Scientist: The target is a DUF4258 domain-containing protein from unclassified Desulfobacteraceae: MHIISDESNPPWKIWEEYERITIGSREYAKVGKRLYTRHTVERTYPAIMGGRSIAPGFIEDAIRTGTTRKVTVNGVERTIHTSGTVQVITEQDGNIVVTVNPFSGGQLK

The starting antibody Fv, numbered sequentially along each chain, is: VH: QVKLVQSGAEVKKPGASVKVSCKASGYTFTSGNVAWVRQAPGQGLEWIGEIRPSFGFTNYAQKFQGRATMTADTSTSTVYMELSSLRSEDTAVYYCARPGDFQDYLAVWGQGTTVTVSS VL: DIQMTQSPSSLSASVGDRVTITCQASQDIYMNLNWYQQKPGKAPKLLIYYTTFLESGVPSRFSGSGSGTDYTFTISSLQPEDIATYYCQQDMEYPDTFGGGTKVEIK

Predicted starting complex, target first:
């Protein structure tokens, strides 16, 4: 695999290493200018740590450049951002990253 | 289409405070995130901070910590930036700006508010 | 804070010339770099975001490139209406920071 700047972009951290904020009953990690759920943070981990190797840089790229579709779940609007290899689900106009999933055509290791 | 309309020009003495408003108008007021950027005469652009009204979350550049306060009134789609303990160096045009959808680049800018601090 | 060093501070070129402006970040900003145009007495206008994407309505003679710490803005064929000051800006982390600006003039 070629080493390019996008692979070092921005590096993942374990949940405990992030600055965190609580809003209502939920705790979030501050990752760049986004708020990640614990679930999202754990999916950034390498597979050997139980994650999906979906680094924060890939998440950010999907949010900024991916195609979007809006859905409403229990009265809360969510945006599904699709980029070739991942789907990223956000709330609050992209401020909160709720979860990330491998896209069916491009499962990441 | 979001449009940002700012309050009018201000003239202040050193040591005073100024509060500039930025009203969003247009089709939909969503997250309402607003950044503030200033430009002293003949100088470049300087980021002051950002407010995210849905959370009341703010972030200030270190230079403005303790002097700048950003607030929002979501019922009127208006954000405010107050700068206290004014000095002559605070003379500038103050812009509010809103990011694009899901972005952090500054897509829509207010017309600017000139603040002049003189003795 | 991430410092943005923009070069040159000013330049003069003829109509039709290729113009290149560079920004260097004090650390990797992972393509999170934007370019703005500002004409005298006006608010800045976004031209390019995320290094390479043109904002809607921006002429194709404007382009951006780069990665890591080194970024470039290009006007392929300078037009009279392109006289302005251009700024780069990183938006990866707080606080946002701008380059010092490049004033572009016609010879």
């Amino acid at each position: 695999m070629h080493i390019i700047s996008d692979e070092s972009n921005p590096p993942w951290k374990i949940w405990e290493e992030y600055e965190r904020i609580t809003i209502g009953s939920r705790e979030y990690a501050k990752v760049g200018k986004r708020l990640y759920t614990r679930h999202t943070v754990e999916r950034t981990y390498p597979a050997i740590m139980g994650g999906r190797s979906i680094a924060p840089g890939f998440i950010e790229d999907a949010i900024r450049t991916g195609t979007t579709r809006k859905v409403t779940v229990n009265g809360v609007e969510r945006t599904i951002h699709t980029s070739g290899t991942v789907q990223v689900i956000t709330e609050q106009d992209g401020n909160i990253v709720v979860t990330v999933n491998p896209f069916s055509g491009g499962q990441l290791k | 289409q979001v449009k940002l309309v700012q309050s009018g020009a201000e003239v202040k003495k050193p040591g005073a405070s100024v509060k500039v408003s930025c009203k969003a108008s247009g089709y939909t007021f969503t997250s309402g995130n607003v950044a503030w950027v200033r430009q002293a005469p003949g100088q470049g652009l300087e980021w002051i901070g950002e407010i995210r009204p849905s959370f009341g979350f703010t972030n200030y550049a270190q230079k403005f910590q303790g002097r700048a306060t950003m607030t929002a009134d979501t019922s009127t789609s208006t954000v405010y930036m107050e700068l206290s303990s004014l000095r002559s160096e605070d003379t500038a045009v103050y812009y509010c700006a809103r990011p694009g959808d899901f972005q952090d680049y500054l897509a829509v800018w207010g017309q600017g508010t000139t603040v002049t601090v003189s003795s | 804070d991430i410092q943005m060093t923009q070069s040159p501070s000013s330049l003069s070129a003829s109509v039709g010339d290729r113009v290149t402006i560079t920004c260097q970040a004090s650390q990797d900003i992972y393509m999170n770099l934007n370019w703005y145009q500002q004409k005298p007495g006006k608010a800045p206008k976004l031209l390019i975001y995320y290094t390479t994407f043109l904002e809607s309505g921006v002429p194709s003679r404007f382009s951006g490139s780069g990665s890591g710490t080194d970024y470039t803005f290009t006007i392929s064929s300078l037009q009279p209406e392109d006289i302005a000051t251009y700024y780069c800006q990183q938006d990866m982390e707080y606080p946002d920071t701008f380059g010092g600006g490049t004033k572009v003039e016609i010879k």

Where does it sit?

Colleague: On the target's strands and loops around Lys33 and Asn95, and its helical stretch around Arg64. All structures and binding effects here are computed estimates, untested by experiment.

Scientist: The first candidate is VH Phe102Gly + VL Asn32Ser + VL Tyr94Asp. What do those residues touch?

Colleague: VH Phe102, in CDR-H3, rests against target Thr68, Thr79, His81 and Asp93, and its backbone hydrogen-bonds to Arg34. VL Asn32 hydrogen-bonds to target Arg64, and VL Tyr94 lies against Lys33. The candidate is predicted to bind much more weakly. No reliable pose emerges, and the mutations' effects cannot be separated.

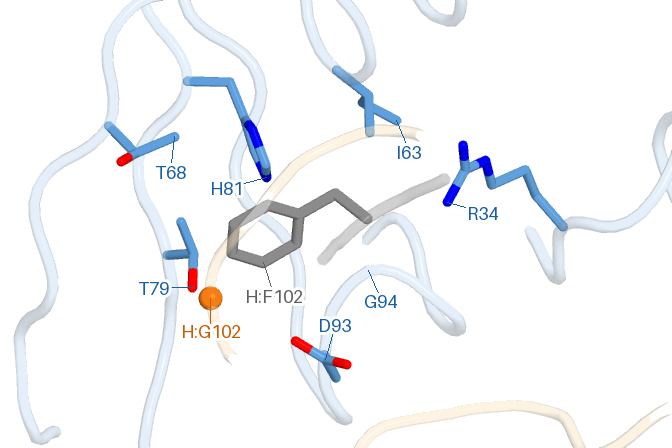
VH Phe102Gly is overlaid on the earlier pose near target Arg34, Thr79 and His81, with the old side chain gray, the new residue orange and the target blue. Only one of the repeated predictions is pictured each time, with dashes for its possible hydrogen bonds; the description keeps to bonds found in a majority of the models.

Scientist: What about VH Phe102Tyr + VL Tyr30Gln + VL Asp91Ile?

Colleague: Besides changing that CDR-H3 ring, it replaces VL Tyr30, which touches target Asn9 and Pro10, and VL Asp91, which forms a salt bridge with Arg64. Much weaker binding is predicted, with an uncertain pose. Losing the charge pair may contribute.

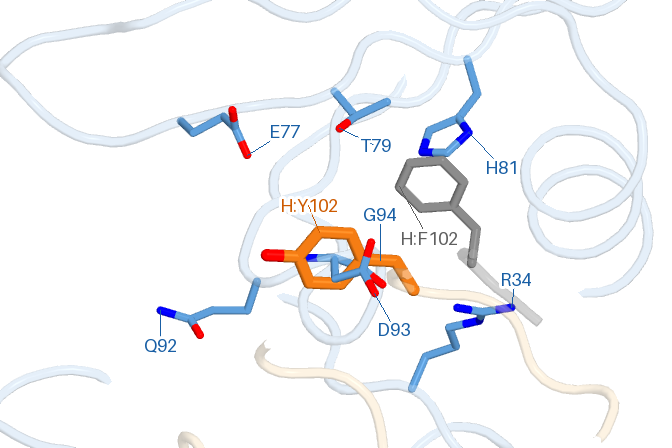
VH Phe102Tyr is overlaid on the earlier pose near target Thr79, His81 and Asp93.

Scientist: And VH Ser54Ala + VL Tyr30Phe + VL Tyr94Phe?

Colleague: VH Ser54 hydrogen-bonds to target Gln92, while the tyrosines meet Asn9, Pro10 and Lys33. This is predicted to bind more weakly. Each mutation removes a hydroxyl, but without a dependable pose, which loss matters is unclear.

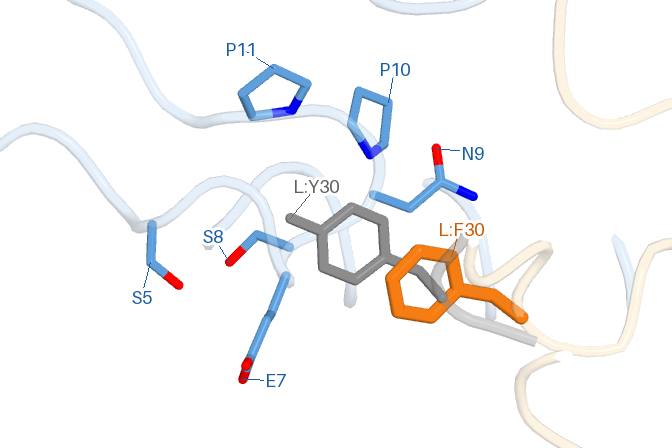
VL Tyr30Phe is shown with target Asn9 and Pro10.

Scientist: What does VL Tyr94Asp do alone?

Colleague: It removes the CDR-L3 ring lying against target Lys33, and binding is predicted to be weaker. The placement is uncertain, but an acid apparently cannot replace that packing, even beside a lysine. VL Asp96 already pairs with Lys33's charge.

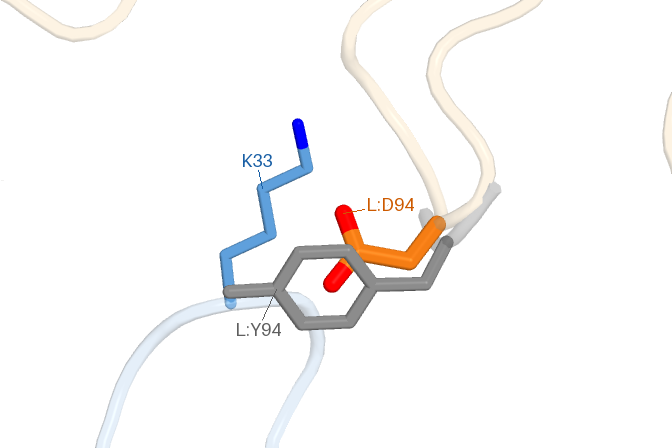
VL Tyr94Asp is overlaid on the earlier pose beside target Lys33.

Scientist: How about VH Asn33Gly + VL Phe53Leu + VL Asp96Gly?

Colleague: The originals respectively hydrogen-bond to target Asn95, lean on Thr65 and form that Lys33 salt bridge. The candidate is predicted to bind far more weakly and has no convincing pose. Glycines cannot supply those polar side-chain contacts and may loosen the loops, though no mutation is isolated.

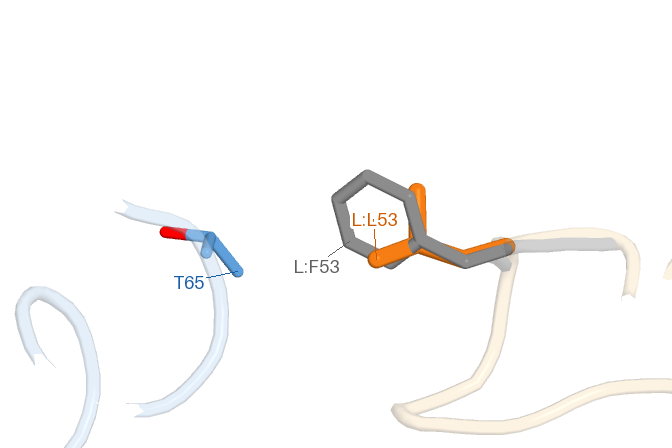
VL Phe53Leu is overlaid on the earlier pose beside target Thr65.

Scientist: What happens with VL Met92Ala?

Colleague: This CDR-L3 methionine only grazes target Gly32 and Lys33. Weaker binding is predicted, and the pose is unresolved. Such faint contacts don't explain the loss.

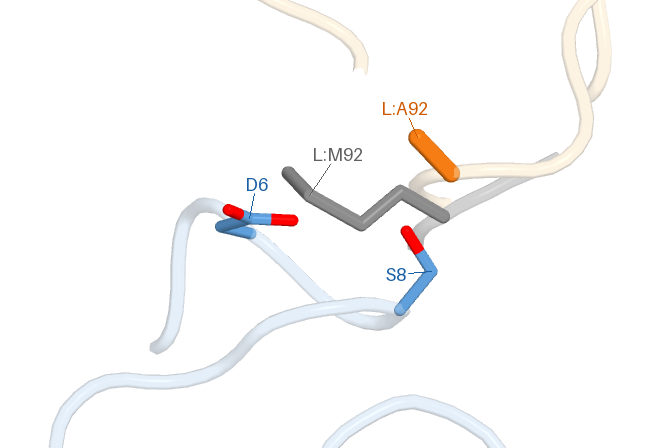
VL Met92Ala is shown with target Asp6 and Ser8.

Scientist: And VH Asp104Phe?

Colleague: This CDR-H3 aspartate touches target Lys33 and forms a salt bridge with Arg64, but sits near the negative Glu60. The candidate is predicted to bind much more tightly and becomes the baseline. The new ring packs against target Lys33 and Arg34. Covering their long side chains and relieving repulsion from Glu60 probably outweigh the lost salt bridge.

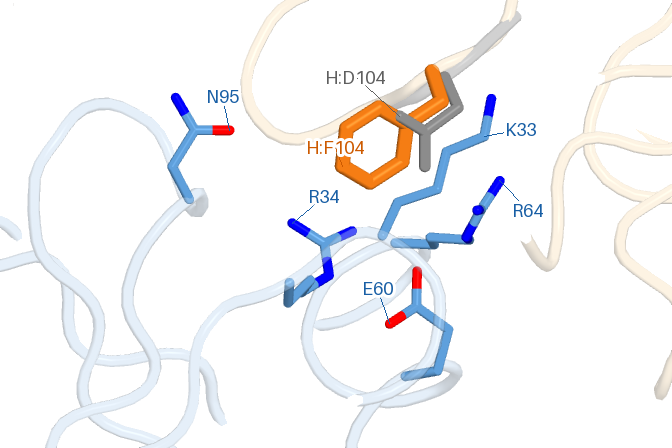
VH Asp104Phe is shown among target Lys33, Arg34, Glu60 and Arg64.

Scientist: What about VL Tyr30Arg?

Colleague: In this baseline, the CDR-L1 tyrosine merely brushes target Pro10. Tighter binding is predicted, so the mutation is kept. The arginine forms a salt bridge with target Asp61 and hydrogen-bonds to Gly57's backbone. Its reach and charge seem to suit this acidic helix, although VL Tyr50 loses its own hold on Asp61. VL Asp91 also gains a backbone hydrogen bond to target Lys33.

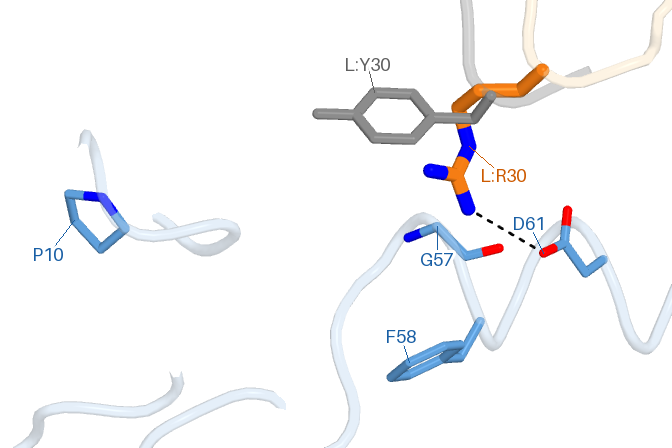
VL Tyr30Arg is shown with target Pro10, Gly57 and Asp61.

Scientist: How does VL Asp91Tyr fare?

Colleague: The aspartate has backbone hydrogen bonds to target Lys33 and Arg64, plus its Arg64 salt bridge. With tyrosine, binding is predicted to be far weaker. No trustworthy pose remains. As with isoleucine earlier, the negative charge is gone, which suggests Arg64 needs this partner.

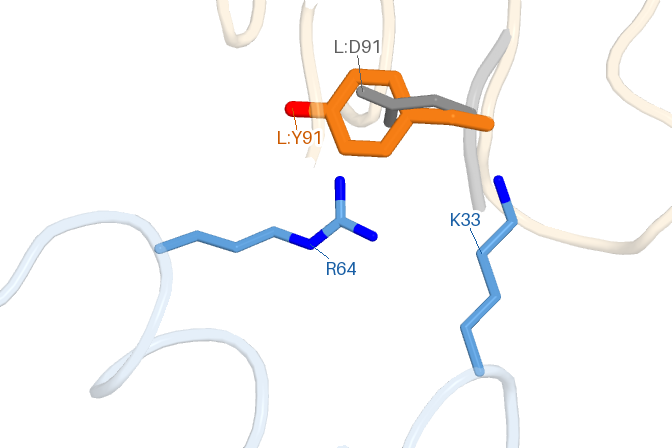
VL Asp91Tyr is overlaid on the earlier pose near target Lys33 and Arg64.

Scientist: And VH Phe102Gly by itself?

Colleague: The ring now contacts target Ile63, Thr68 and His81, while the backbone hydrogen-bonds to Arg34 and Asp93. Predicted binding is about the same, and the baseline stays. Glycine preserves the backbone bonds, so they may matter more than the ring, at least in this baseline.

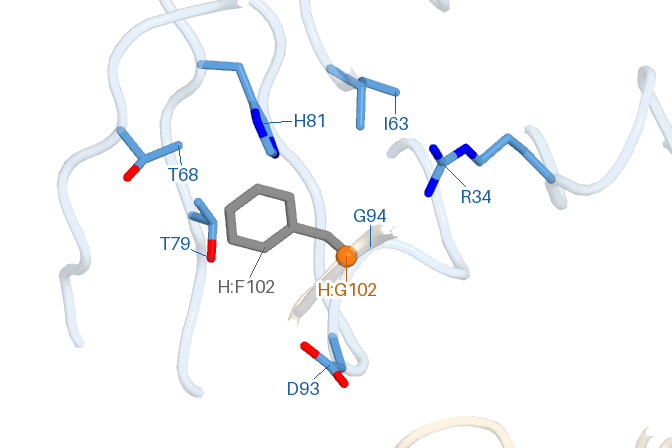
VH Phe102Gly is shown with target Arg34, His81 and Asp93.

Scientist: What about VH Phe102Gly + VL Arg30Tyr + VL Tyr94Phe?

Colleague: Along with the CDR-H3 ring, this changes the arginine holding target Gly57 and Asp61, and the tyrosine against Lys33. It is predicted to bind much more weakly. The antibody shifts pose: VL Tyr30 meets target Arg78, Glu91 and Val98, VH Gly102 scarcely reaches the target, and VL Phe94 has no lasting contact. Undoing the helpful arginine plausibly contributes, perhaps compounded by the other mutations.

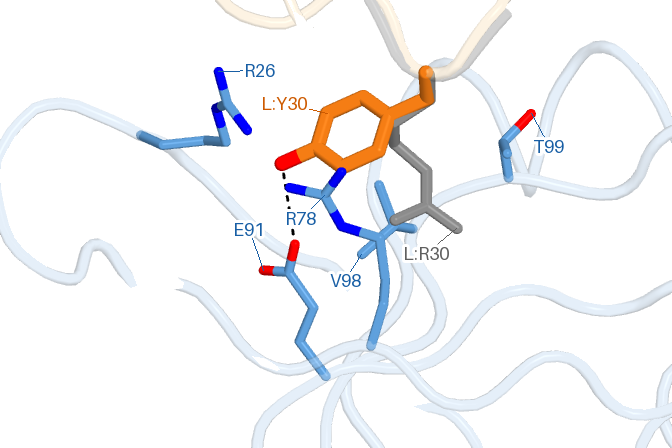
VL Arg30Tyr is shown near target Arg78, Glu91 and Val98, with the old binder overlaid on the new pose.

Scientist: And VH Arg52Lys + VH Phe57Trp + VL Glu93Gln?

Colleague: In CDR-H2, Arg52 hydrogen-bonds to target Asn95 and Lys33's backbone, and Phe57 lies against target Ile21 and Lys30. VL Glu93 skims Lys33. This candidate is predicted to bind more tightly and becomes the baseline. The lysine keeps the hydrogen bonds, and the glutamine stays peripheral. The tryptophan leaves Ile21 and spreads across target Lys30, Lys33, Arg34 and Leu35. That broader packing may explain the gain, but it isn't tested alone.

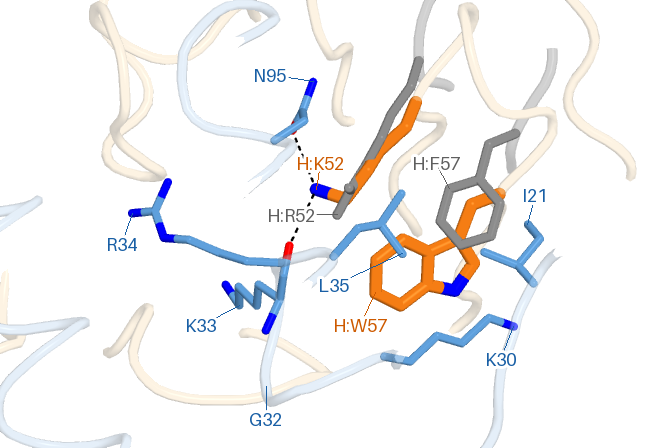
VH Phe57Trp and VH Arg52Lys are shown with target Lys30, Lys33, Leu35 and Asn95.

Scientist: How about VL Asn32Ala + VL Gln93Glu + VL Tyr94Pro?

Colleague: The asparagine hydrogen-bonds to and packs against target Arg64, the glutamine skims Lys33, and the tyrosine rests on it. The prediction is weaker binding. Proline still contacts Lys33, but alanine hardly reaches Arg64. Elsewhere, VL Arg30 loses its Asp61 salt bridge, and VH Lys52 and VL Asp91 lose hydrogen bonds to Lys33. New contacts, including a salt bridge from VH Glu50 to target Lys33, apparently don't compensate.

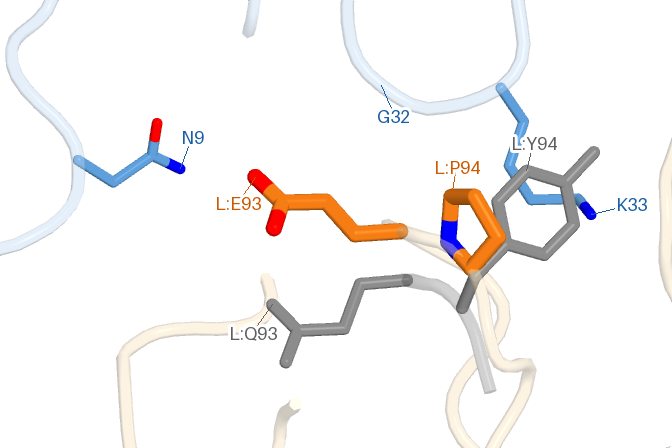
VL Tyr94Pro and VL Gln93Glu are shown with target Gly32 and Lys33.

Scientist: What does VH Asn33Asp do?

Colleague: This CDR-H1 asparagine hydrogen-bonds to target Asn95. Predicted binding is essentially unchanged, so the baseline holds. The similarly sized aspartate keeps the bond, and its charge seems to add little.

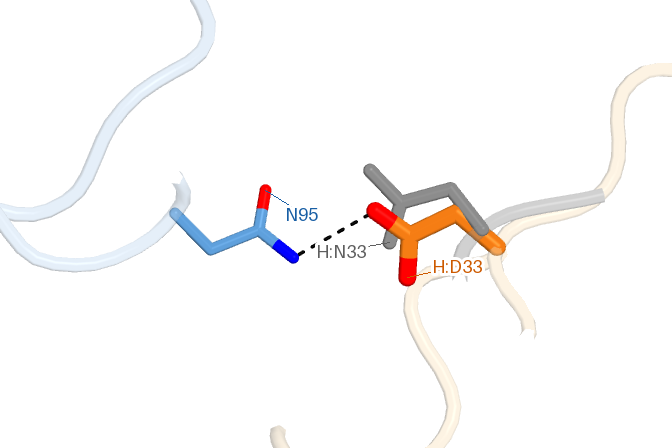
VH Asn33Asp is shown beside target Asn95.

Scientist: And VH Ser31Thr?

Colleague: The serine initially hydrogen-bonds to target Asp93, but has no persistent contact in this baseline. The candidate is predicted to bind about as tightly and isn't kept. Threonine makes no stable contact either, likely leaving its extra methyl nothing to pack against.

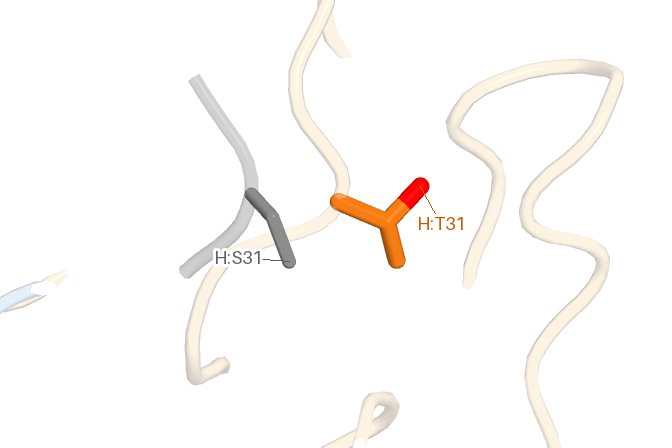
VH Ser31Thr is shown with no target residue close enough to draw.

Scientist: Which design is best overall?

Colleague: The one carrying VH Arg52Lys + VH Phe57Trp + VH Asp104Phe + VL Tyr30Arg + VL Glu93Gln. It has a confidently modeled interface and is predicted to bind much more tightly than the start: VH: QVKLVQSGAEVKKPGASVKVSCKASGYTFTSGNVAWVRQAPGQGLEWIGEIKPSFGWTNYAQKFQGRATMTADTSTSTVYMELSSLRSEDTAVYYCARPGDFQFYLAVWGQGTTVTVSS VL: DIQMTQSPSSLSASVGDRVTITCQASQDIRMNLNWYQQKPGKAPKLLIYYTTFLESGVPSRFSGSGSGTDYTFTISSLQPEDIATYYCQQDMQYPDTFGGGTKVEIK

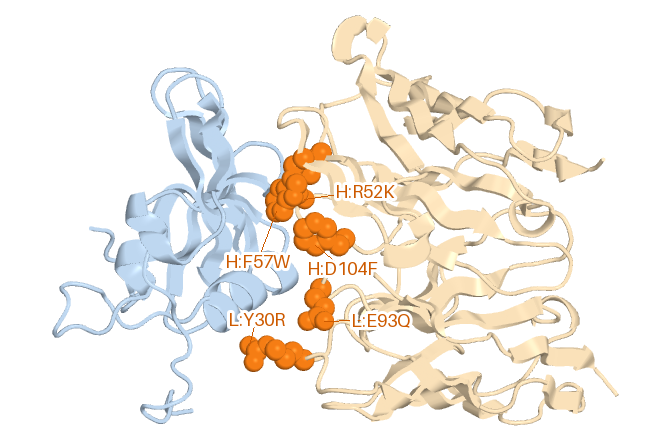
The final complex shows the target in pale blue, the binder in pale orange and the changed side chains as orange spheres.

Scientist: So what does this target want from a binder?

Colleague: The predictions favor an aromatic ring at VH 104 against target Lys33 and Arg34, and arginine at VL 30 reaching Asp61. They favor keeping VL Asp91 paired with target Arg64 and VL Tyr94 against Lys33. With less direct evidence, they also support VL Asn32 at Arg64, VL Asp96 at Lys33 and tryptophan at VH 57.

VH Phe55, never varied, covers the hydrophobic patch of target Ile23, Leu35 and Ile96. Target Asn95 accepts asparagine or aspartate at VH 33, alongside a basic hydrogen-bond donor at VH 52, and VH 102 seems to work largely through its backbone.

The predictions argue against aspartate at VH 104 or VL 94, tyrosine at VL 91 and alanine at VL 92. A nearby positive charge on the target is not reason enough to choose an acid, because its lysines and arginines also offer surfaces to pack against.